# Mutating an antibody against a pentapeptide repeat protein

The antibody Fv studied here covered a patch of short strands and adjoining loops on a pentapeptide repeat-containing protein from Burkholderia pseudomallei. The patch offered exposed hydrophobic side chains, accessible backbone and a charged loop. All structures and changes in binding described here were computed, and none was measured.

Target: MSTLSGNFFVLKNVDSDKILWQGIAASATAAIEAAVATGADLNGIDMCGFDLTGLSCGCAKMAGAEYKGATLRNANLAGSDFTGATFAGADLRGANFGGCVMKGANLSGAMVDEGTSFKGTEW

Starting Fv: VH: QVQLVQSGAEVKKPGSSVKVSCKASGYISTDLLLHWVRQAPGQGLEWIGVISLEDEEAAYNQKFKGRATITADKSTSTAYMELSSLRSEDTAVYYCARLFDEDEDEDDLGDVWGQGTLVTVSS VL: QIQLTQSPSSLSASVGDRVTITCSASSSNKWFYWYQQKPGKAPKAWIYKISNLASGVPSRFSGSGSGTDYTLTISSLQPEDFATYYCQQLTSTGITFGGGTKVEIK

In silico complex, binder last:
Amino acid sequence: MSTLSGNFFVLKNVDSDKILWQGIAASATAAIEAAVATGADLNGIDMCGFDLTGLSCGCAKMAGAEYKGATLRNANLAGSDFTGATFAGADLRGANFGGCVMKGANLSGAMVDEGTSFKGTEW
Amino acid sequence: QVQLVQSGAEVKKPGSSVKVSCKASGYISTDLLLHWVRQAPGQGLEWIGVISLEDEEAAYNQKFKGRATITADKSTSTAYMELSSLRSEDTAVYYCARLFDEDEDEDDLGDVWGQGTLVTVSS
Amino acid sequence: QIQLTQSPSSLSASVGDRVTITCSASSSNKWFYWYQQKPGKAPKAWIYKISNLASGVPSRFSGSGSGTDYTLTISSLQPEDFATYYCQQLTSTGITFGGGTKVEIK
């Protein structure tokens, strides 16, 4: 009998105080991926300061999401809705935003590099 | 609505272990989280950890890492909390509970607690 | 490591008195709860998300919060309000309870 240990995560809406997902996951990345897998509306999710390196969850519903100070290095977020989201000061190096909706998104002070893709992104 | 029934009281010697069970019945959602909380006589409430009954994954209060083991048997809808290297200060009532049942679209917002299991540690 | 500092640890008051219990958190969030516990019974959620009364809780109870300070108030204490009250905060990674306030008559 093997006991697996994870971490307790509570993923919240930045405005409405609604818990969008809660559960046990090995990492913040795994928690977000589990939340996306539920098909839930993650609009307004608060991920400020999270380490989401290598996050792989395309086609996510994340309008108004908050990523201030988050690390999204090499994340694959293709086809996602980030309308009105903020990535202020976030590390986006190597991240794939291809085909995303980013209308009104705030990227002030975000770190990007030659690996960061916005190909086909709707602004 | 979920109901939680716990195993009976235990008397243990210092240095031994105890395993308390908590059987869930009634409506059991796939996202059910069962928390373990203890209360020493005349003292306050102390969170031990939480388990996802569906996934059988647990997370712990750091204070109890190394001594507490929380497990589940999904086929019987039963969670277990085992505490090792018992000392007299581990004498307490141990509760399992579903805490945070919030649904802003519904009127029925409530917690559900097991009846408690008294564990007495004495020589 | 996050602790909730609840005060007072106990109080004695007369029926009809206004009672105030406070709880200070190390961080502010809206996932703040109060529980009532009577001797020999499991705790019961009493106030959820700072100020919302759980089902069946009398209107003489109220909750409030500003910044990291949270308050439970009983406007006119009744005999059935004898209990210990606990604050509780849900954080991103865990659950913390306050030390409790025992409310006694006289």

Antibody residues are marked HC (heavy chain) or LC (light chain) and numbered sequentially along each chain; unmarked residues belong to the target.

At the start, HC His35, HC Val50, HC Ala59 and LC Leu90 surrounded Phe8, while CDR-H2 also covered Ile24. LC Trp31 lay against Lys12, Asp17 and Ile19. Backbone hydrogen bonds joined HC Ala58 to Gly6 and LC Ser92 to Val10. Each variant was built on and compared with the incumbent, the best design so far.

## Variant 1

HC V50L with HC S52V was predicted to destabilize the complex. HC Val50 had rested against Phe8 and Ile24, and HC Ser52 had grazed Ile24. The variant gave no reliable pose, so crowding by the larger side chains was only a possible explanation.

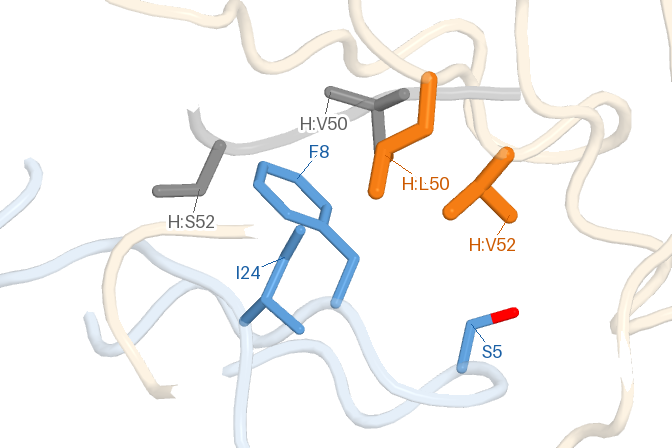
HC V50L and S52V near Ser5, Phe8 and Ile24, with old side chains gray, new ones orange and target residues blue. Dashes in these pictures mark polar contacts in a single prediction; the discussion ignores those that don't recur across predictions.

## Variant 2

HC E57L was predicted to stabilize the complex, and the variant became the incumbent. This CDR-H2 leucine kept the glutamate's contact with Ile24 and also reached Leu4, whose backbone now paired with that of HC Ala58. A nonpolar side chain probably suited these hydrophobic neighbors better than a carboxylate.

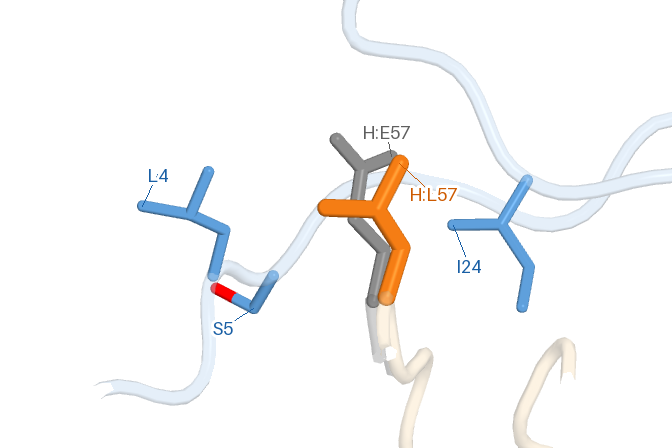
HC E57L with Leu4, Ser5 and Ile24.

## Variant 3

HC F100W and HC E104D, in CDR-H3, left predicted stability about the same and were not kept. HC Phe100 had made a backbone hydrogen bond to Gln22, and HC Glu104 a salt bridge with Lys18. Neither replacement held a steady contact, and some packing on Phe8 disappeared. The contacts did not explain why this cost so little.

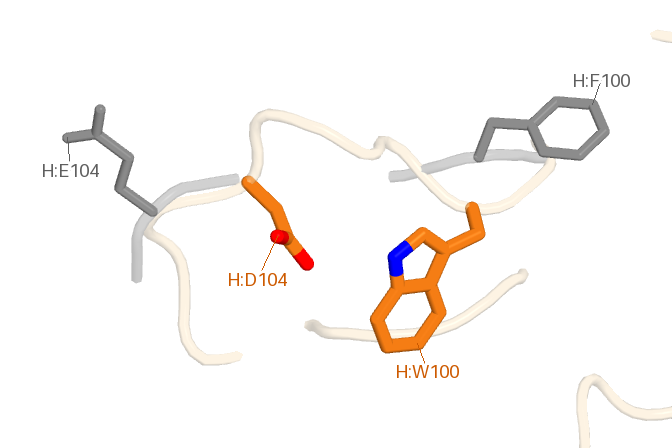
HC F100W and E104D, with the old binder superimposed on the new pose.

## Variant 4

Combining HC L57Y with HC E102Q was predicted to destabilize the complex. HC Leu57 had bridged Leu4 and Ile24, while HC Glu102 had leaned on Ile19. Tyrosine may have fitted the leucine's space poorly, but no dependable structure emerged, and either mutation could have been responsible.

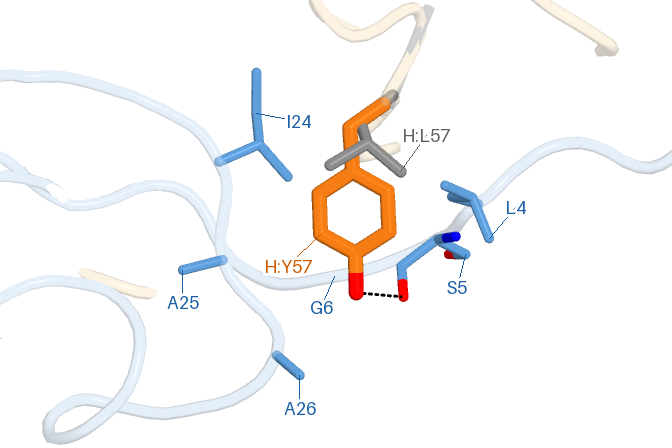
HC L57Y with nearby target residues, including Leu4, Ser5 and Ile24.

## Variant 5

HC A58M plus HC A59T was predicted to destabilize the complex greatly. HC Ala58 had paired with the backbone of Leu4 and Gly6, and HC Ala59 had nestled among Asn7, Phe8 and Ile24. The variant could not be placed with confidence; such a close approach plausibly left little room for larger residues.

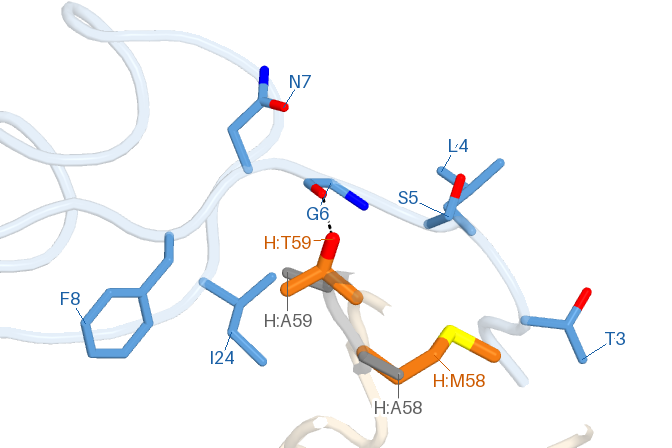
HC A58M and A59T beside Thr3 through Phe8 and Ile24.

## Variant 6

On its own, HC L33Y was predicted to destabilize the complex severely. The CDR-H1 leucine had touched Phe8, Gln22 and Gly23. A long, rigid ring may not have fitted there, although the new pose was too uncertain to tell.

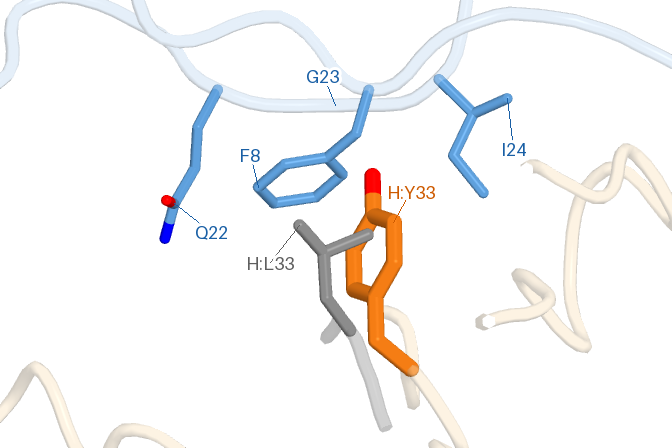
HC L33Y with Phe8, Gln22, Gly23 and Ile24.

## Variant 7

Together, LC N52K and LC T91G were predicted to stabilize the complex, and both were carried forward. LC Lys52 formed a salt bridge with Asp17, where the CDR-L2 asparagine had made no steady contact. In CDR-L3, LC Gly91 brushed Val10 and Lys12 instead of Phe8.

Nearby, LC Lys30 gained a hydrogen bond to the Asp15 backbone, the LC Leu90 backbone bonded to Lys12, and packing around Phe8 shifted. Charge pairing and a more flexible loop could each have helped.

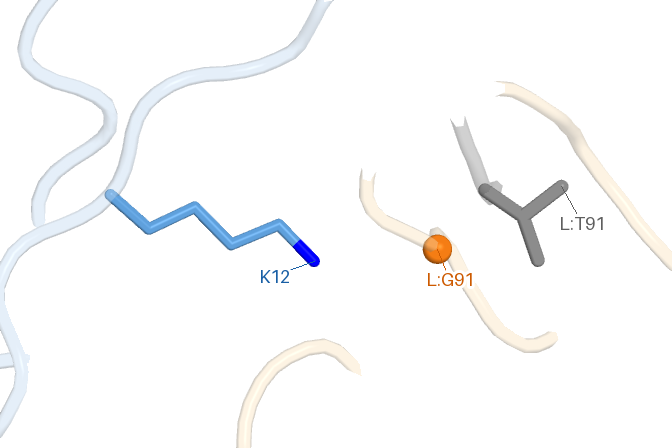
LC T91G beside Lys12.

## Variant 8

The combination of HC I51V, HC E104Y, LC K30R and LC I95L was predicted to stabilize the complex and became the incumbent. The mutated sites explained little. HC Val51 only grazed Thr3 and Ile24, HC 104 and LC 95 had no steady contacts before or after, and LC Arg30 traded the lysine's hydrogen bonds for light contact with Ser16 and Asp17.

Elsewhere, HC Glu56 paired with the Leu4 backbone, and framework residues HC Thr71 and HC Ala72 engaged Thr3. The benefit may therefore have been indirect, with no single mutation identifiable as its source.

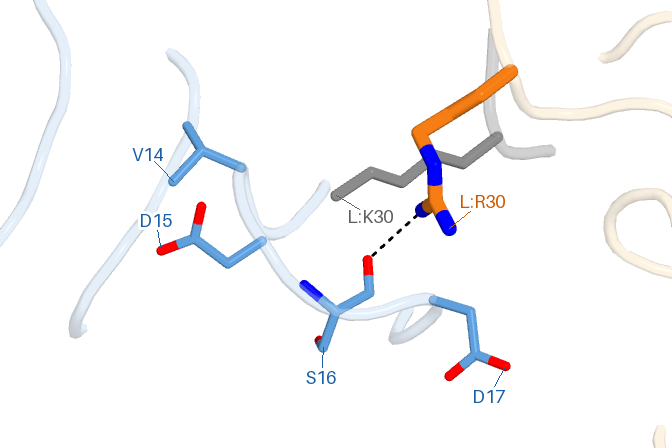
LC K30R with Val14, Asp15, Ser16 and Asp17.

## Variant 9

HC A59P with LC R30N was predicted to destabilize the complex sharply. No trustworthy pose was obtained. HC Ala59 had sat against Asn7, Phe8 and Ile24, whereas LC Arg30 had only skimmed the target. Proline might have distorted the neighboring backbone pairing, but it was not tested alone.

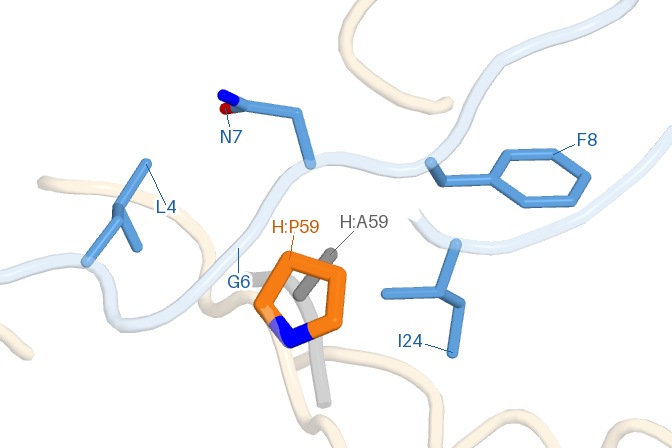
HC A59P with Leu4, Gly6, Asn7, Phe8 and Ile24.

## Variant 10

LC L90F, in CDR-L3, was predicted to destabilize the complex. Phenylalanine still touched Val10, but the leucine's backbone hydrogen bond to Lys12 was lost, as was the bond between LC Ser92 and Val10. The bulkier ring seemed to have displaced the loop.

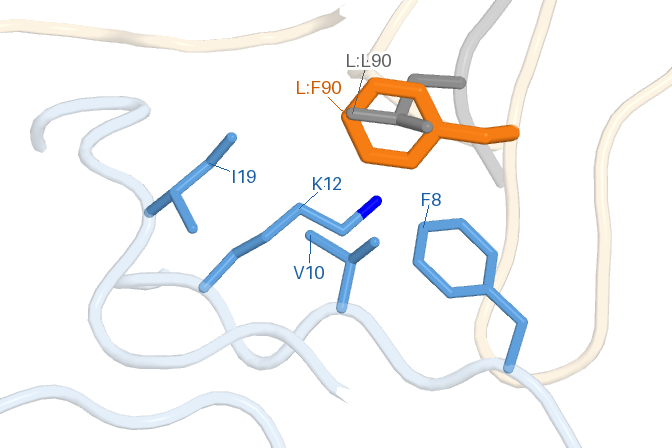
LC L90F with Phe8, Val10, Lys12 and Ile19.

## Variant 11

The single mutation LC S92L was predicted to destabilize the complex. Serine's backbone pairing with Val10 vanished, and leucine found no lasting contact. The heavy chain also lost some of its hold on Thr3 and Leu4, suggesting a shift in the whole pose.

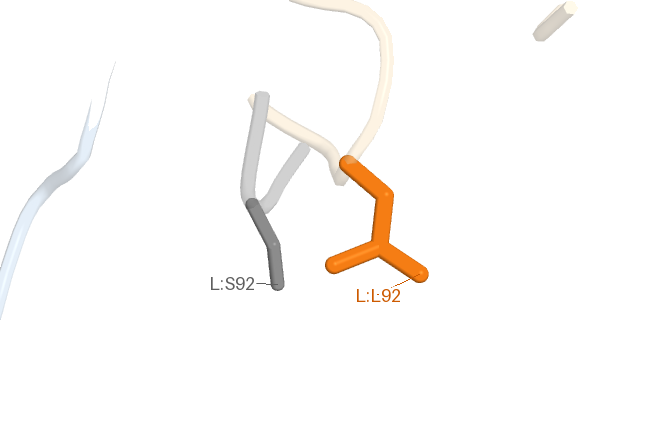
LC S92L, with the old binder superimposed on the new pose.

## Variant 12

LC S51R and LC S92R were predicted to stabilize the complex, giving a new incumbent. LC Arg92 preserved the backbone pairing with Val10 and added a salt bridge with Asp46, a hydrogen bond to the Cys48 backbone and packing against Phe50. Arginine's long stem and charged tip appeared well matched to this mixed surface. LC 51 had no steady contact before or after, though a contribution could not be excluded.

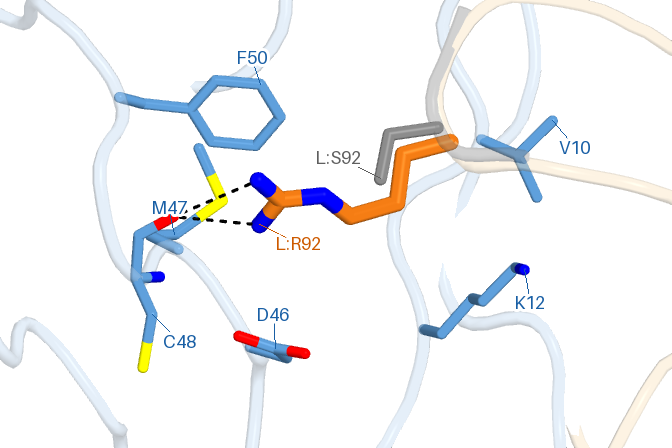
LC S92R with target residues including Val10, Asp46, Cys48 and Phe50.

## Variant 13

Pairing LC R30V with LC R92L was predicted to destabilize the complex greatly. In the incumbent, LC Arg30 had hydrogen bonded to the backbone of Val14, Asp15 and Ser16; valine merely grazed Lys12. LC Leu92 retained the Val10 pairing and Phe50 contact but lost the bonds to Asp46 and Cys48. Removing polar groups at both sites was the likely cost.

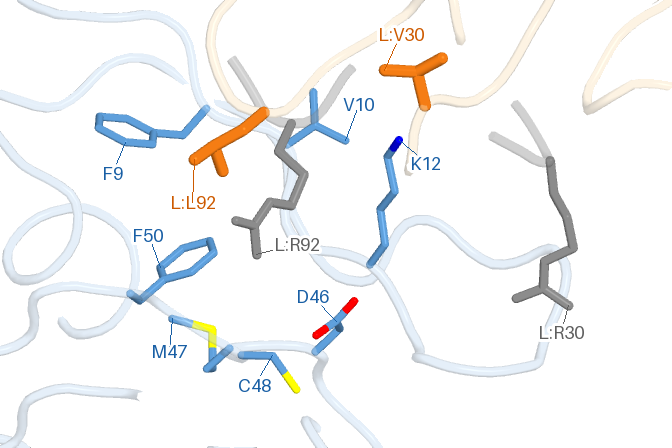
LC R92L and R30V with target residues including Val10, Lys12, Asp46 and Phe50.

## Variant 14

HC A58L alone was predicted to destabilize the complex strongly. Leucine kept alanine's backbone bonds to Leu4 and Gly6 and added contact with Ser5. However, HC Ala59 left Ile24, and the framework released Thr3. The extra bulk apparently bought a local contact at its neighbors' expense.

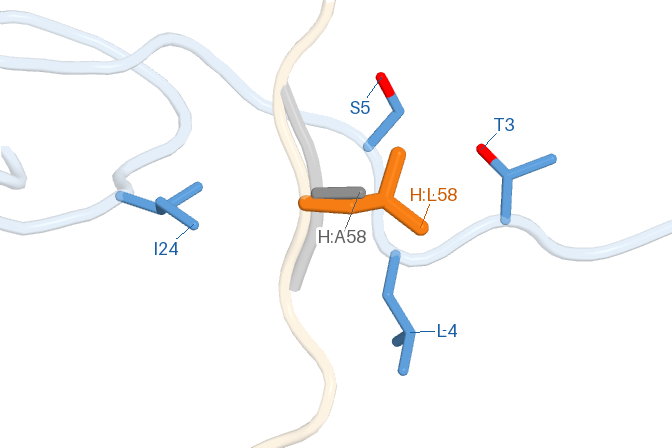
HC A58L with Thr3, Leu4, Ser5 and Ile24.

## Variant 15

HC A59I, combined with LC R30Q, L90I and R92Y, was predicted to destabilize the complex severely. The original residues had engaged much of the site, including Phe8, Val10, the Asp15 loop and Asp46. Without a reliable pose, the loss could not be traced to any one of them.

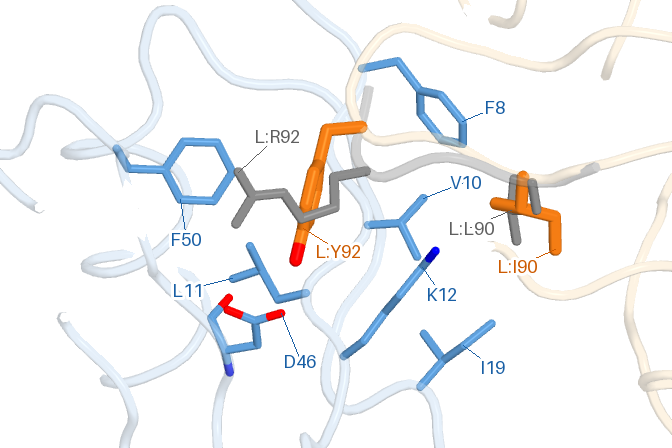
LC R92Y and L90I, superimposed on the earlier design's pose, near Phe8, Val10, Asp46 and Phe50.

## Variant 16

A variant carrying HC S52M with LC R30Q, R92K and L95V was predicted to destabilize the complex. LC Lys92 reproduced arginine's contacts, HC Met52 reached Gly23, and LC Val95 lightly touched Phe8. LC Gln30, however, lost the hydrogen bonds to Val14, Asp15 and Ser16, making it a plausible but unproven cause.

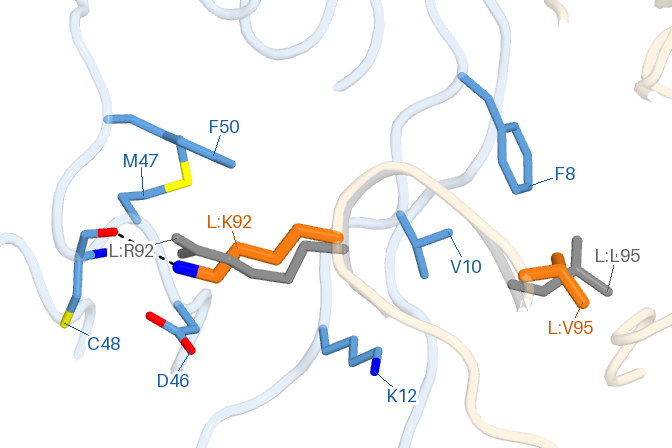
LC R92K and L95V with target residues including Phe8, Val10, Asp46 and Phe50.

## Variant 17

LC W31D with LC R92T was predicted to destabilize the complex. LC Trp31 had spanned Lys12, Asp17 and Ile19; aspartate gained a salt bridge with Lys12 but put negative charge beside Asp17. LC Thr92 gave up arginine's interactions and only brushed Phe8 and Phe9. The new charge pair apparently could not offset these changes.

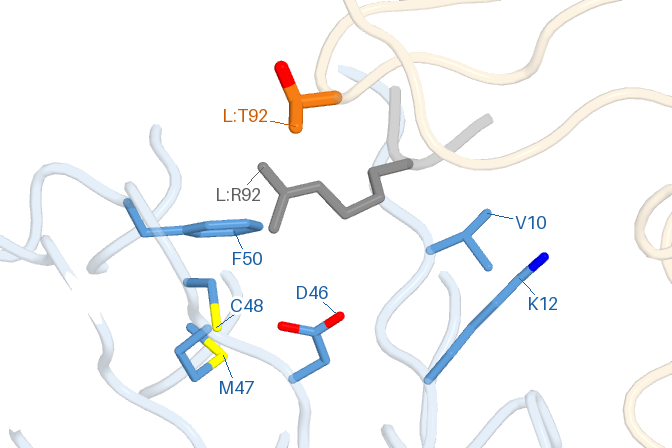
LC R92T with target residues including Val10, Asp46, Cys48 and Phe50.

## The final design and what the target favored

Variant 12 was the best overall, with a complex predicted to be far more stable than the starting one. It carried HC I51V, E57L and E104Y, and LC K30R, S51R, N52K, T91G, S92R and I95L.

Final Fv: VH: QVQLVQSGAEVKKPGSSVKVSCKASGYISTDLLLHWVRQAPGQGLEWIGVVSLEDELAAYNQKFKGRATITADKSTSTAYMELSSLRSEDTAVYYCARLFDEDYDEDDLGDVWGQGTLVTVSS VL: QIQLTQSPSSLSASVGDRVTITCSASSSNRWFYWYQQKPGKAPKAWIYKIRKLASGVPSRFSGSGSGTDYTLTISSLQPEDFATYYCQQLGRTGLTFGGGTKVEIK

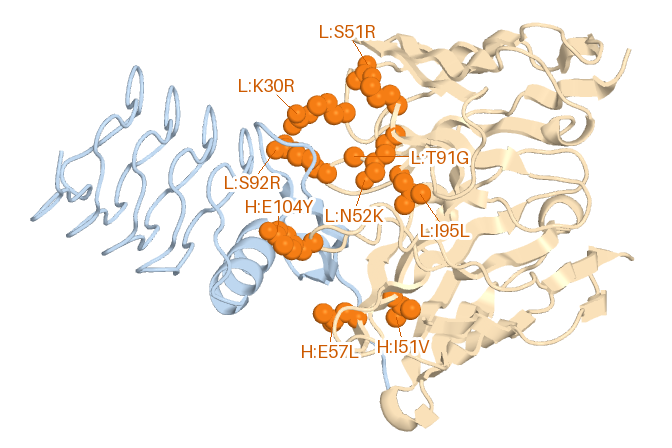
The final complex, with the target pale blue, the binder pale orange and side chains that differ from the start as orange spheres.

The predictions favored a close hydrophobic fit around Leu4, Phe8 and Ile24, built from HC His35, Trp47, Val50, Leu57 and Ala59. Single mutations supported leucine over glutamate at HC 57, alanine over leucine at HC 58, and leucine over the aromatic residues tried at HC 33 and LC 90. Alanine also seemed preferable at HC 59, although its replacements always came with other mutations.

Around this core, the predictions favored backbone pairing with Leu4, Gly6 and Val10, and a long, positive side chain at LC 92 reaching Asp46 and Phe50. The loop around Asp17 appeared to suit basic residues at LC 30 and LC 52, together with LC Trp31. These light-chain preferences were inferred from combined mutations. The changes to avoid were added bulk in the core, loss of the peripheral basic side chains, and negative charge near Asp17.